# Mutating an antibody Fv against an RsaL-like HTH domain-containing protein

The target is an RsaL-like HTH domain-containing protein from Rhodocyclales: MARKGRAKVCKAITDPQTYRQATGLNQSAFWAPLGVTQSGGSRYESTGRAIPTPVALLLVLRDQGIINDEILEEARRTVDASRG

The starting Fv, numbered sequentially along each chain: VH: QVQLVQSGAEVKKPGSSVKVSCKASGYNLDLQFINWVRQAPGQGLEWMGRVSLGNGNTDYAEKFKKRVTITADKSTSTAYMELSSLRSEDTAVYYCARSTVVRGGLDYWGQGTLVTVSS VL: EIVLTQSPDFQSVTPKEKVTITCSANSAILLVYWYQQKPDQSPKLWVHGTSKLASGVPSRFSGSGSGTDFTLTINSLEAEDAATYYCHHFFLRRSTFGGGTKVEIK

Predicted starting complex, target first:
């Protein structure tokens, strides 16, 4: 059977600071599309605090190129309008 | 500073295969996708597929899925596009172009590789 | 499958006049990219995220649109703007280009 049951580790989750620095984005730019404040992102990068599952799922999807920040920005407009 | 350098022009016979290379240089290569886009003479751009330089995952346009294989060699930062069962209508310039895990626009392009299919 | 239809295929426009290029999708999409290509050159990313100009793109260019209809506008055509323009869509691991719009100076 193929190795379907073993998932690859996502470096955006295990070492978010190094990952973010490799993108060239500052903390606000990296985290805001995921709905995370700059201070929240800083905490995930410096303290080793566990990233919540919803954010971690988005990190995986972005890392795999299934979504990107431009798509997230467009989706965010619908979120904002829906809460309005 | 990202640079994409492609292999040289090729002349092929119908029924054969061609494999074009695209070497990426610059930093952050693990975060890039190399897309393959072709352009027949006098025609528009046609997306064929892409590969992640970081993990090797591929996505293919439905039109090409059965004839194209796109791969990446992480150790050399090189992507490859192999198109099989060549026909004369496959004569085109084949471009590689970069997108990233953050932005989907194709912001850096290779110089293009002319593939001519003739009997 | 998303299909992008550009209009017009070709435009010959007097210098300093406005150019409007449309890109229509067969179903709603979130955003498009625009590319400029001159003869014998690789395409260049011109607009990303529907409306954000790429680095070095003159402010006379603008992009807009939503849903199924997107537009690239040149508000005062310059000689160096003569080129072919392509719209481009990426979503859920699939990417497509429009057919292109060639712009010439009249």
């Amino acid at each position: 059977m193929a190795r379907k049951g073993r998932a690859k580790v996502c470096k955006a989750i295990t070492d978010p600071q190094t990952y973010r620095q490799a993108t060239g984005l500052n903390q606000s730019a990296f985290w805001a599309p995921l709905g995370v404040t700059q201070s929240g992102g800083s905490r995930y990068e410096s303290t080793g605090r566990a990233i919540p599952t919803p954010v971690a799922l988005l990190l995986v999807l972005r890392d795999q190129g299934i979504i990107n920040d431009e798509i997230l920005e467009e989706a965010r407009r619908t979120v904002d309008a829906s809460r309005g | 500073q990202v640079q994409l350098v492609q292999s040289g022009a090729e002349v092929k016979k119908p029924g054969s295969s061609v494999k074009v290379s695209c070497k990426a240089s610059g930093y952050n290569l693990d975060l890039q996708f190399i897309n393959w886009v072709r352009q027949a003479p006098g025609q528009g751009l046609e997306w064929m597929g892409r590969v992640s330089l970081g993990n090797g995952n591929t996505d293919y346009a439905e039109k090409f899925k059965k004839r194209v294989t796109i791969t990446a060699d992480k150790s050399t930062s090189t992507a490859y596009m192999e198109l099989s069962s060549l026909r004369s209508e496959d004569t085109a310039v084949y471009y590689c172009a970069r997108s990233t895990v953050v932005r989907g626009g194709l912001d850096y392009w290779g110089q293009g590789t002319l593939v001519t299919v003739s009997s | 499958e998303i299909v992008l239809t550009q209009s017009p295929d070709f435009q010959s426009v007097t210098p300093k006049e406005k150019v409007t290029i449309t890109c229509s999708a067969n179903s709603a999409i979130l955003l498009v990219y625009w590319y400029q290509q001159k003869p014998d050159q690789s395409p260049k990313l011109w607009v990303h995220g529907t409306s954000k100009l790429a680095s070095g793109v003159p402010s006379r260019f603008s992009g807009s649109g939503s849903g199924t209809d997107f537009t690239l506008t040149i508000n005062s055509l310059e000689a160096e703007d003569a080129a072919t323009y392509y719209c481009h869509h990426f979503f859920l691991r699939r990417s497509t280009f429009g057919g292109g719009t060639k712009v010439e100076i009249k």

All structures and binding effects described here are computed predictions, not laboratory measurements.

1. The first mutant combines heavy N28I in CDR-H1 with heavy V102I and G104L in CDR-H3, and it is a poorer predicted binder than the starting design. All three mutations add hydrophobic bulk to the loops. Neither design can be placed reliably on the target, so no contact explains the difference, and the starting design is kept.

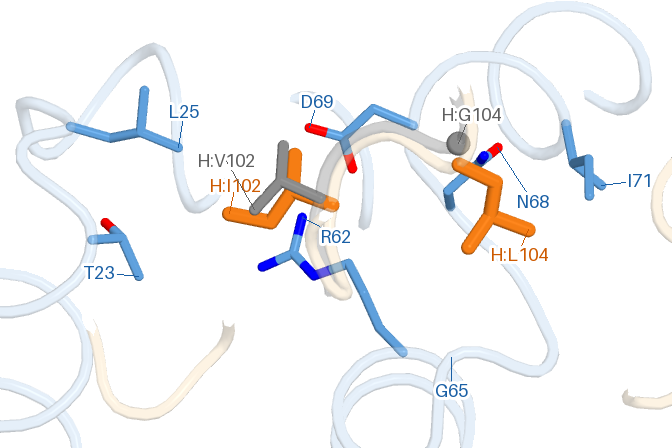
Heavy V102I and G104L near target Thr23, Leu25, Arg62 and Asp69, with old side chains in gray, new ones in orange and target residues in blue. Only one of the repeated predictions is pictured each time, with dashes for its possible hydrogen bonds; the description keeps to bonds found in a majority of the models.

2. Heavy F33W in CDR-H1, paired with heavy G104P, is expected to hurt binding. Tryptophan enlarges an aromatic side chain, and proline restricts a backbone that glycine leaves flexible. The binding position remains uncertain, so neither effect can be tied to the interface. Both mutations are dropped.

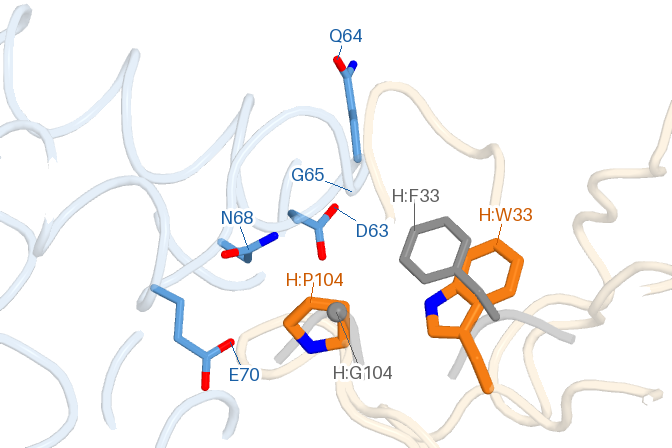
Heavy F33W and G104P with target Asp63, Gln64, Gly65, Asn68 and Glu70.

3. With heavy N28D and G104S, predicted binding is weaker than for the starting design. These are modest changes, adding a negative charge to CDR-H1 and a small polar side chain to CDR-H3. There is still no dependable arrangement of the complex to interpret, and the starting design stays.

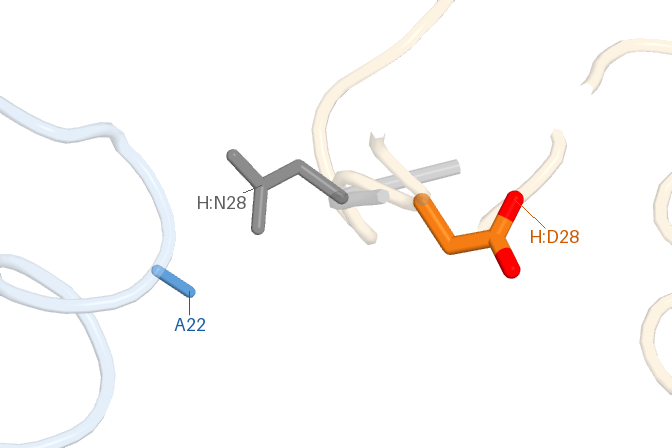
Heavy N28D beside target Ala22.

4. Heavy N55S in CDR-H2 comes with heavy V102T, and predicted affinity increases. The Fv now adopts a well-defined position. Heavy Ser55 only grazes target Lys8, while heavy Thr102 rests against target Asp69, their backbones joined by a hydrogen bond. Threonine keeps valine's branched shape but adds a hydroxyl, which may suit this polar neighbour, although the two mutations cannot be judged separately. This becomes the best design so far.

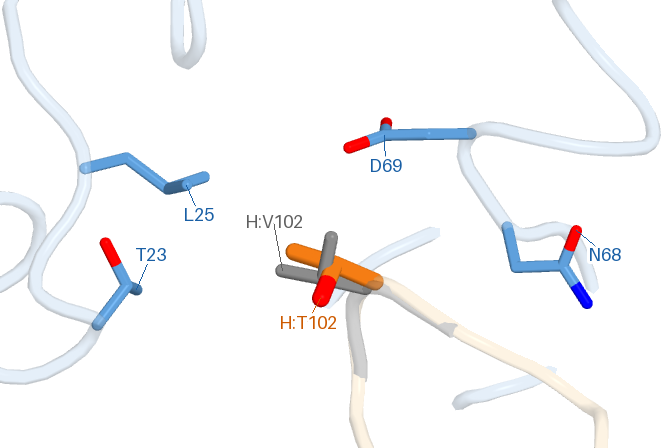
Heavy V102T among target Thr23, Leu25, Asn68 and Asp69.

5. Heavy N57R, in CDR-H2, leaves predicted binding about the same. The asparagine brushes target Lys8, whereas the longer arginine lies against target Gln64. Elsewhere, light Leu30 gains contact with target Ile71, and heavy Arg50 loses its packing against target Gly65. The gains and losses may cancel, and the mutation is not kept.

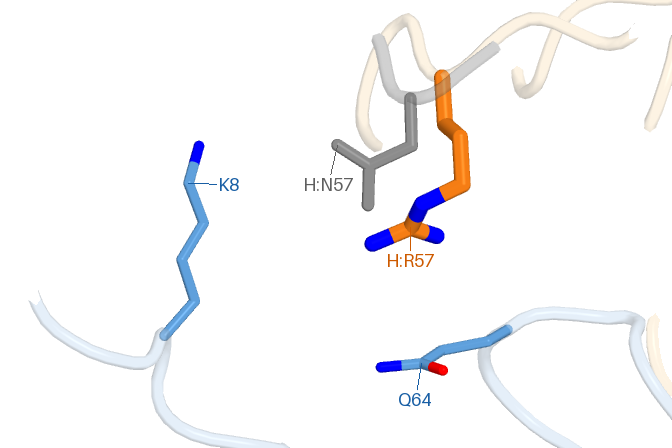
Heavy N57R with target Lys8 and Gln64.

6. Predicted affinity hardly moves with light R93K in CDR-L3. Arginine hydrogen-bonds to target Gln64 and leans on target Ile66; lysine keeps the positive charge and the Ile66 contact but loses the bond. That hydrogen bond therefore seems to contribute little here. Light Arg93 stays.

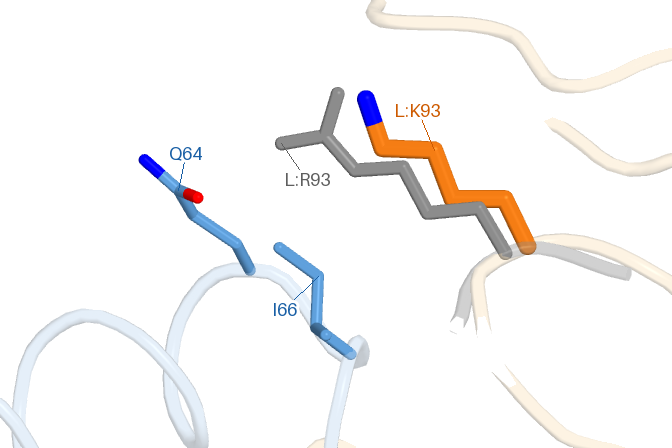
Light R93K beside target Gln64 and Ile66.

7. Light F90L and L92Y, both in CDR-L3, make no real difference to predicted binding. Light Phe90 skims target Gly65, Ile66, Asn68 and Ile71, and the smaller leucine reaches only the last two. Light Tyr92 meets target Ile66 more fully than leucine does, but light Phe91 loses its packing against target Ile71. Hydrophobic contact appears to be redistributed without a net gain, and neither mutation is carried forward.

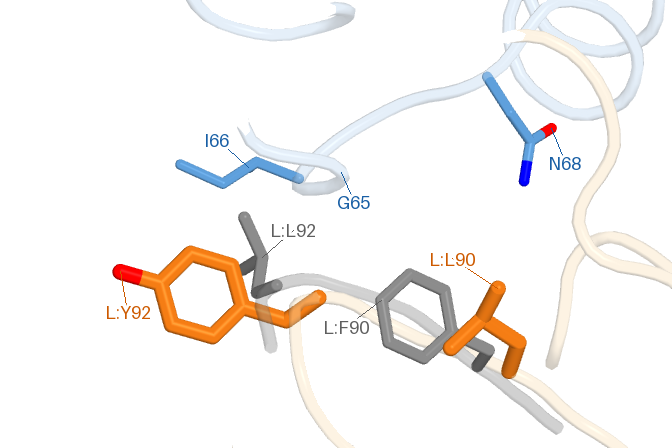
Light F90L and L92Y with target Gly65, Ile66 and Asn68.

8. Heavy S52K, in CDR-H2, is predicted to boost binding. The short serine has no lasting contact with the target, but lysine reaches target Asp63, forming a salt bridge with its side chain and a hydrogen bond to its backbone. This pairing apparently outweighs three losses: heavy Phe33 against target Gln64, heavy Arg50 against target Gly65, and a hydrogen bond from light His48 to target Glu70. The mutant is now the best design so far.

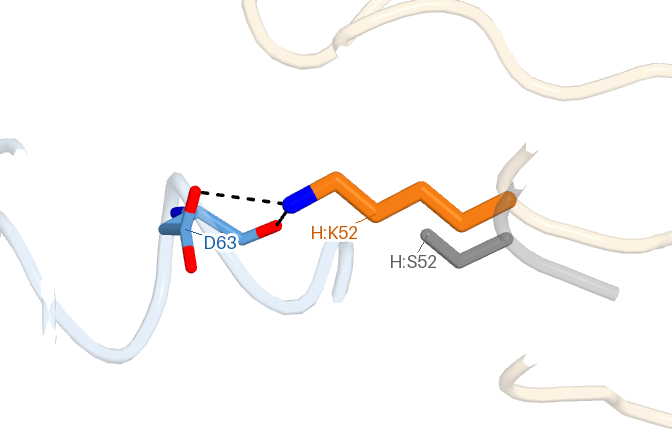
Heavy S52K next to target Asp63.

9. Light L92G gives a better predicted binder and is carried forward. Leucine makes only glancing contact with target Ile66, whereas glycine forms a backbone-to-backbone hydrogen bond with it. Heavy Arg50 also settles back against target Gly65. Removing the side chain plausibly lets CDR-L3 bring its main chain closer, so a smaller residue can make a contact that a larger one does not.

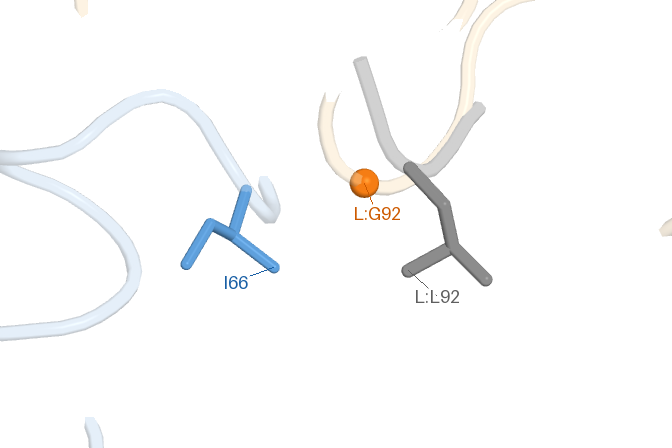
Light L92G next to target Ile66.

10. After heavy D30E in CDR-H1, predicted affinity is essentially unchanged. Aspartate has no consistent partner, while glutamate, one carbon longer, forms a salt bridge with target Lys11. Such a pair may only repay the cost of shedding water and ordering two flexible side chains, so a new salt bridge need not be an improvement. The mutation is set aside.

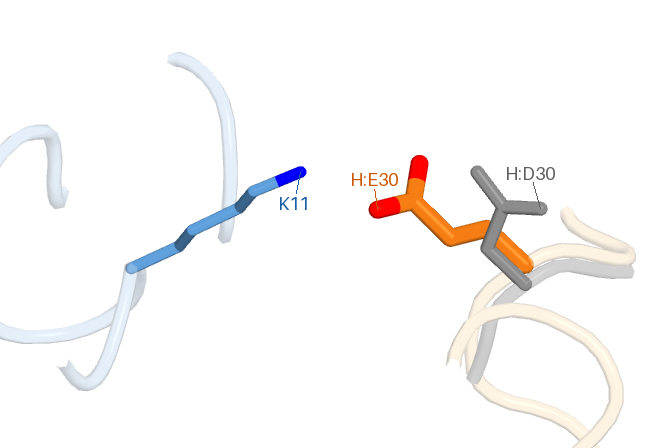
Heavy D30E with target Lys11.

11. Heavy T58A in CDR-H2 and heavy G105A in CDR-H3 are together expected neither to help nor to hurt. Heavy position 58 has no stable contact with the target as either residue, and heavy position 105 stays just within reach of target Glu70. Unchanged contacts fit the unchanged outcome, and mutant 9 remains the best design so far.

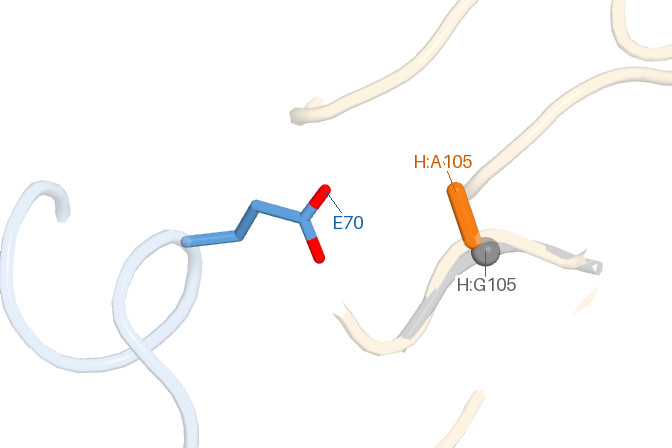
Heavy G105A near target Glu70.

12. When heavy T58A and G105A are joined by light F90I, predicted binding is stronger. Comparison with mutant 11 points to the light mutation, at least alongside these two alanines, whose contacts again do not change. Light Phe90 sits against target Ile71, while isoleucine merely grazes target Asn68. Light Phe91 also loses its packing with Ile71, and light Gly92 its hydrogen bond with target Ile66, but heavy Arg50 gains a hydrogen bond to the backbone of target Gln64. The smaller side chain may let the Fv reseat itself, though the contacts do not fully explain the gain. All three mutations enter the best design so far.

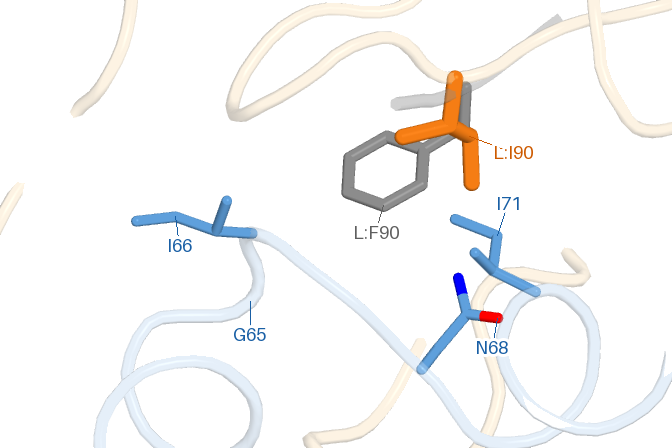
Light F90I among target Gly65, Ile66, Asn68 and Ile71.

13. Heavy Y27F and F33L, both in CDR-H1, are predicted to diminish binding sharply. Heavy position 27 has no regular target partner before or after. Heavy Phe33 lies against target Gly65, a contact that leucine fails to keep. Heavy Arg50 also loses its bond to target Gln64, although heavy Ala105 gains a backbone hydrogen bond to target Glu70. A flat ring probably suits the exposed backbone of a glycine, but an indirect effect of Y27F cannot be excluded. Both are discarded.

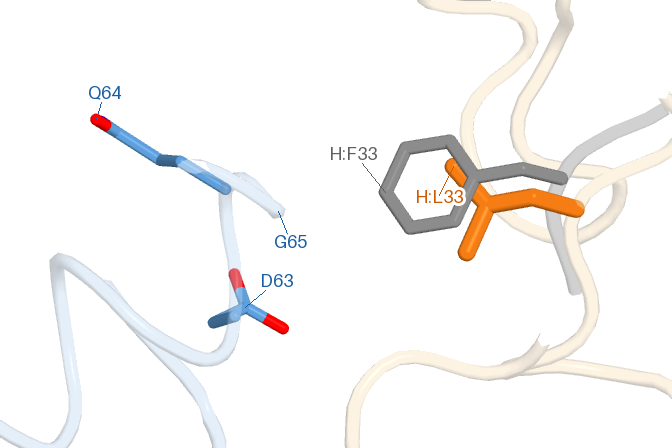
Heavy F33L with target Asp63, Gln64 and Gly65.

14. The mutant carrying heavy L31Q in CDR-H1 and heavy G104D is a much poorer predicted binder. Heavy Leu31 nestles among target Tyr19, Ala22 and Thr23, and the polar glutamine keeps only Tyr19. Heavy Asp104 trades glycine's backbone hydrogen bond to target Glu70 for packing and a hydrogen bond with target Asn68. Light His48 gains contacts with Glu70, but heavy Arg50 loses its bond to target Gln64 and its packing against Gly65. Lost hydrophobic contact, added negative charge near an acidic surface, or both could be responsible. Mutant 12 stays in place.

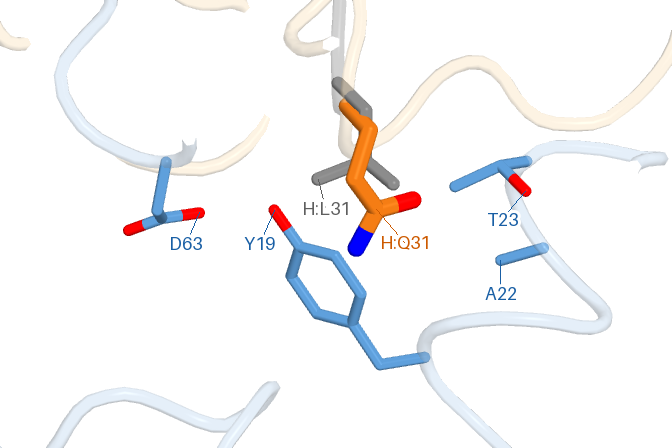
Heavy L31Q with target Tyr19, Ala22, Thr23 and Asp63.

15. Predicted affinity decreases steeply with heavy L31F and G104V. The Fv no longer has a reliable position on the target, so nothing can be said to replace the packing of heavy Leu31 or the backbone bond of heavy Gly104. Phenylalanine may be too bulky for the patch around target Tyr19, or branched valine may distort CDR-H3. Neither mutation is kept.

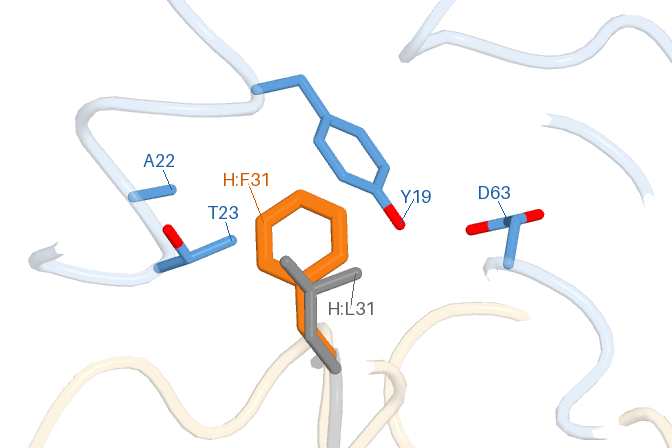
Heavy L31F with target Tyr19, Ala22, Thr23 and Asp63.

16. Heavy K52M makes predicted binding far weaker. Methionine is close to lysine in length but uncharged, and the salt bridge and hydrogen bond with target Asp63 give way to a faint touch. Taken with the serine replaced in mutant 8, this suggests that length alone is not enough and that the charged amino group is what matters. Heavy Lys52 is retained.

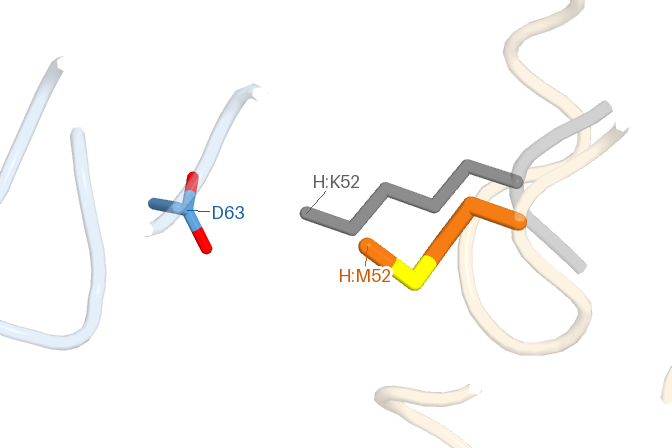
Heavy K52M next to target Asp63.

The best design overall is mutant 12, a far better predicted binder than the starting design, with a confidently modelled interface. It carries heavy S52K, N55S, T58A, V102T and G105A, together with light F90I and L92G.

Its sequence is: VH: QVQLVQSGAEVKKPGSSVKVSCKASGYNLDLQFINWVRQAPGQGLEWMGRVKLGSGNADYAEKFKKRVTITADKSTSTAYMELSSLRSEDTAVYYCARSTVTRGALDYWGQGTLVTVSS VL: EIVLTQSPDFQSVTPKEKVTITCSANSAILLVYWYQQKPDQSPKLWVHGTSKLASGVPSRFSGSGSGTDFTLTINSLEAEDAATYYCHHIFGRRSTFGGGTKVEIK

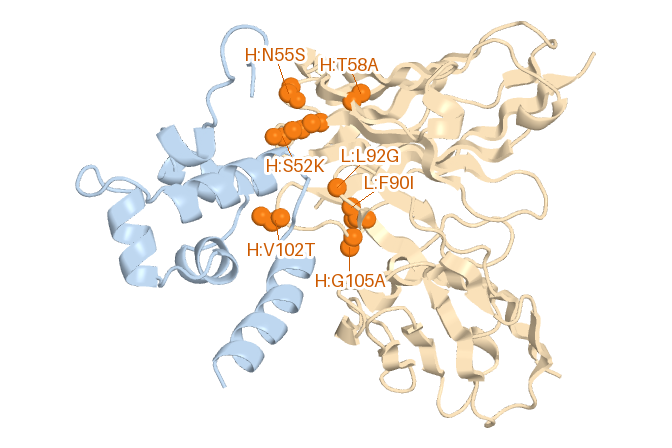
The whole final complex, with the target in pale blue, the binder in pale orange and side chains that differ from the start as orange spheres.

Against this target, the predictions favor a binder that follows the stretch from Arg62 to Glu74 and also covers the helical patch at Tyr19, Ala22 and Thr23. The clearest preference is for a long, positively charged side chain at heavy 52, where lysine pairs with target Asp63. Nearby, heavy Arg50 donates hydrogen bonds to the backbones of target Gln64 and Gly65, and heavy Phe33 sits against Gly65. A medium-sized aliphatic residue, heavy Leu31, appears to suit the helical patch, beside heavy Asn28, which bonds to the backbone of target Ala22.

In CDR-H3, the favored design uses small residues that bond through their backbones: heavy Thr102 with target Asp69 and heavy Gly104 with target Glu70. Heavy Arg103, light Leu31 and light Tyr33 also surround Glu70, and light Lys52 forms a salt bridge with target Glu73. In CDR-L3, the predictions prefer isoleucine at light 90 and glycine at light 92 to the larger starting residues, and accept either arginine or lysine at light 93.

The predictions argue most directly against removing the charge at heavy 52. They also discourage replacing heavy Leu31, Phe33 or Gly104: every mutant that does so is a poorer predicted binder, although none of those mutations is tested alone. Extra contacts from heavy 30 or 57 bring no expected benefit, so each new contact is best judged by its effect on the whole interface.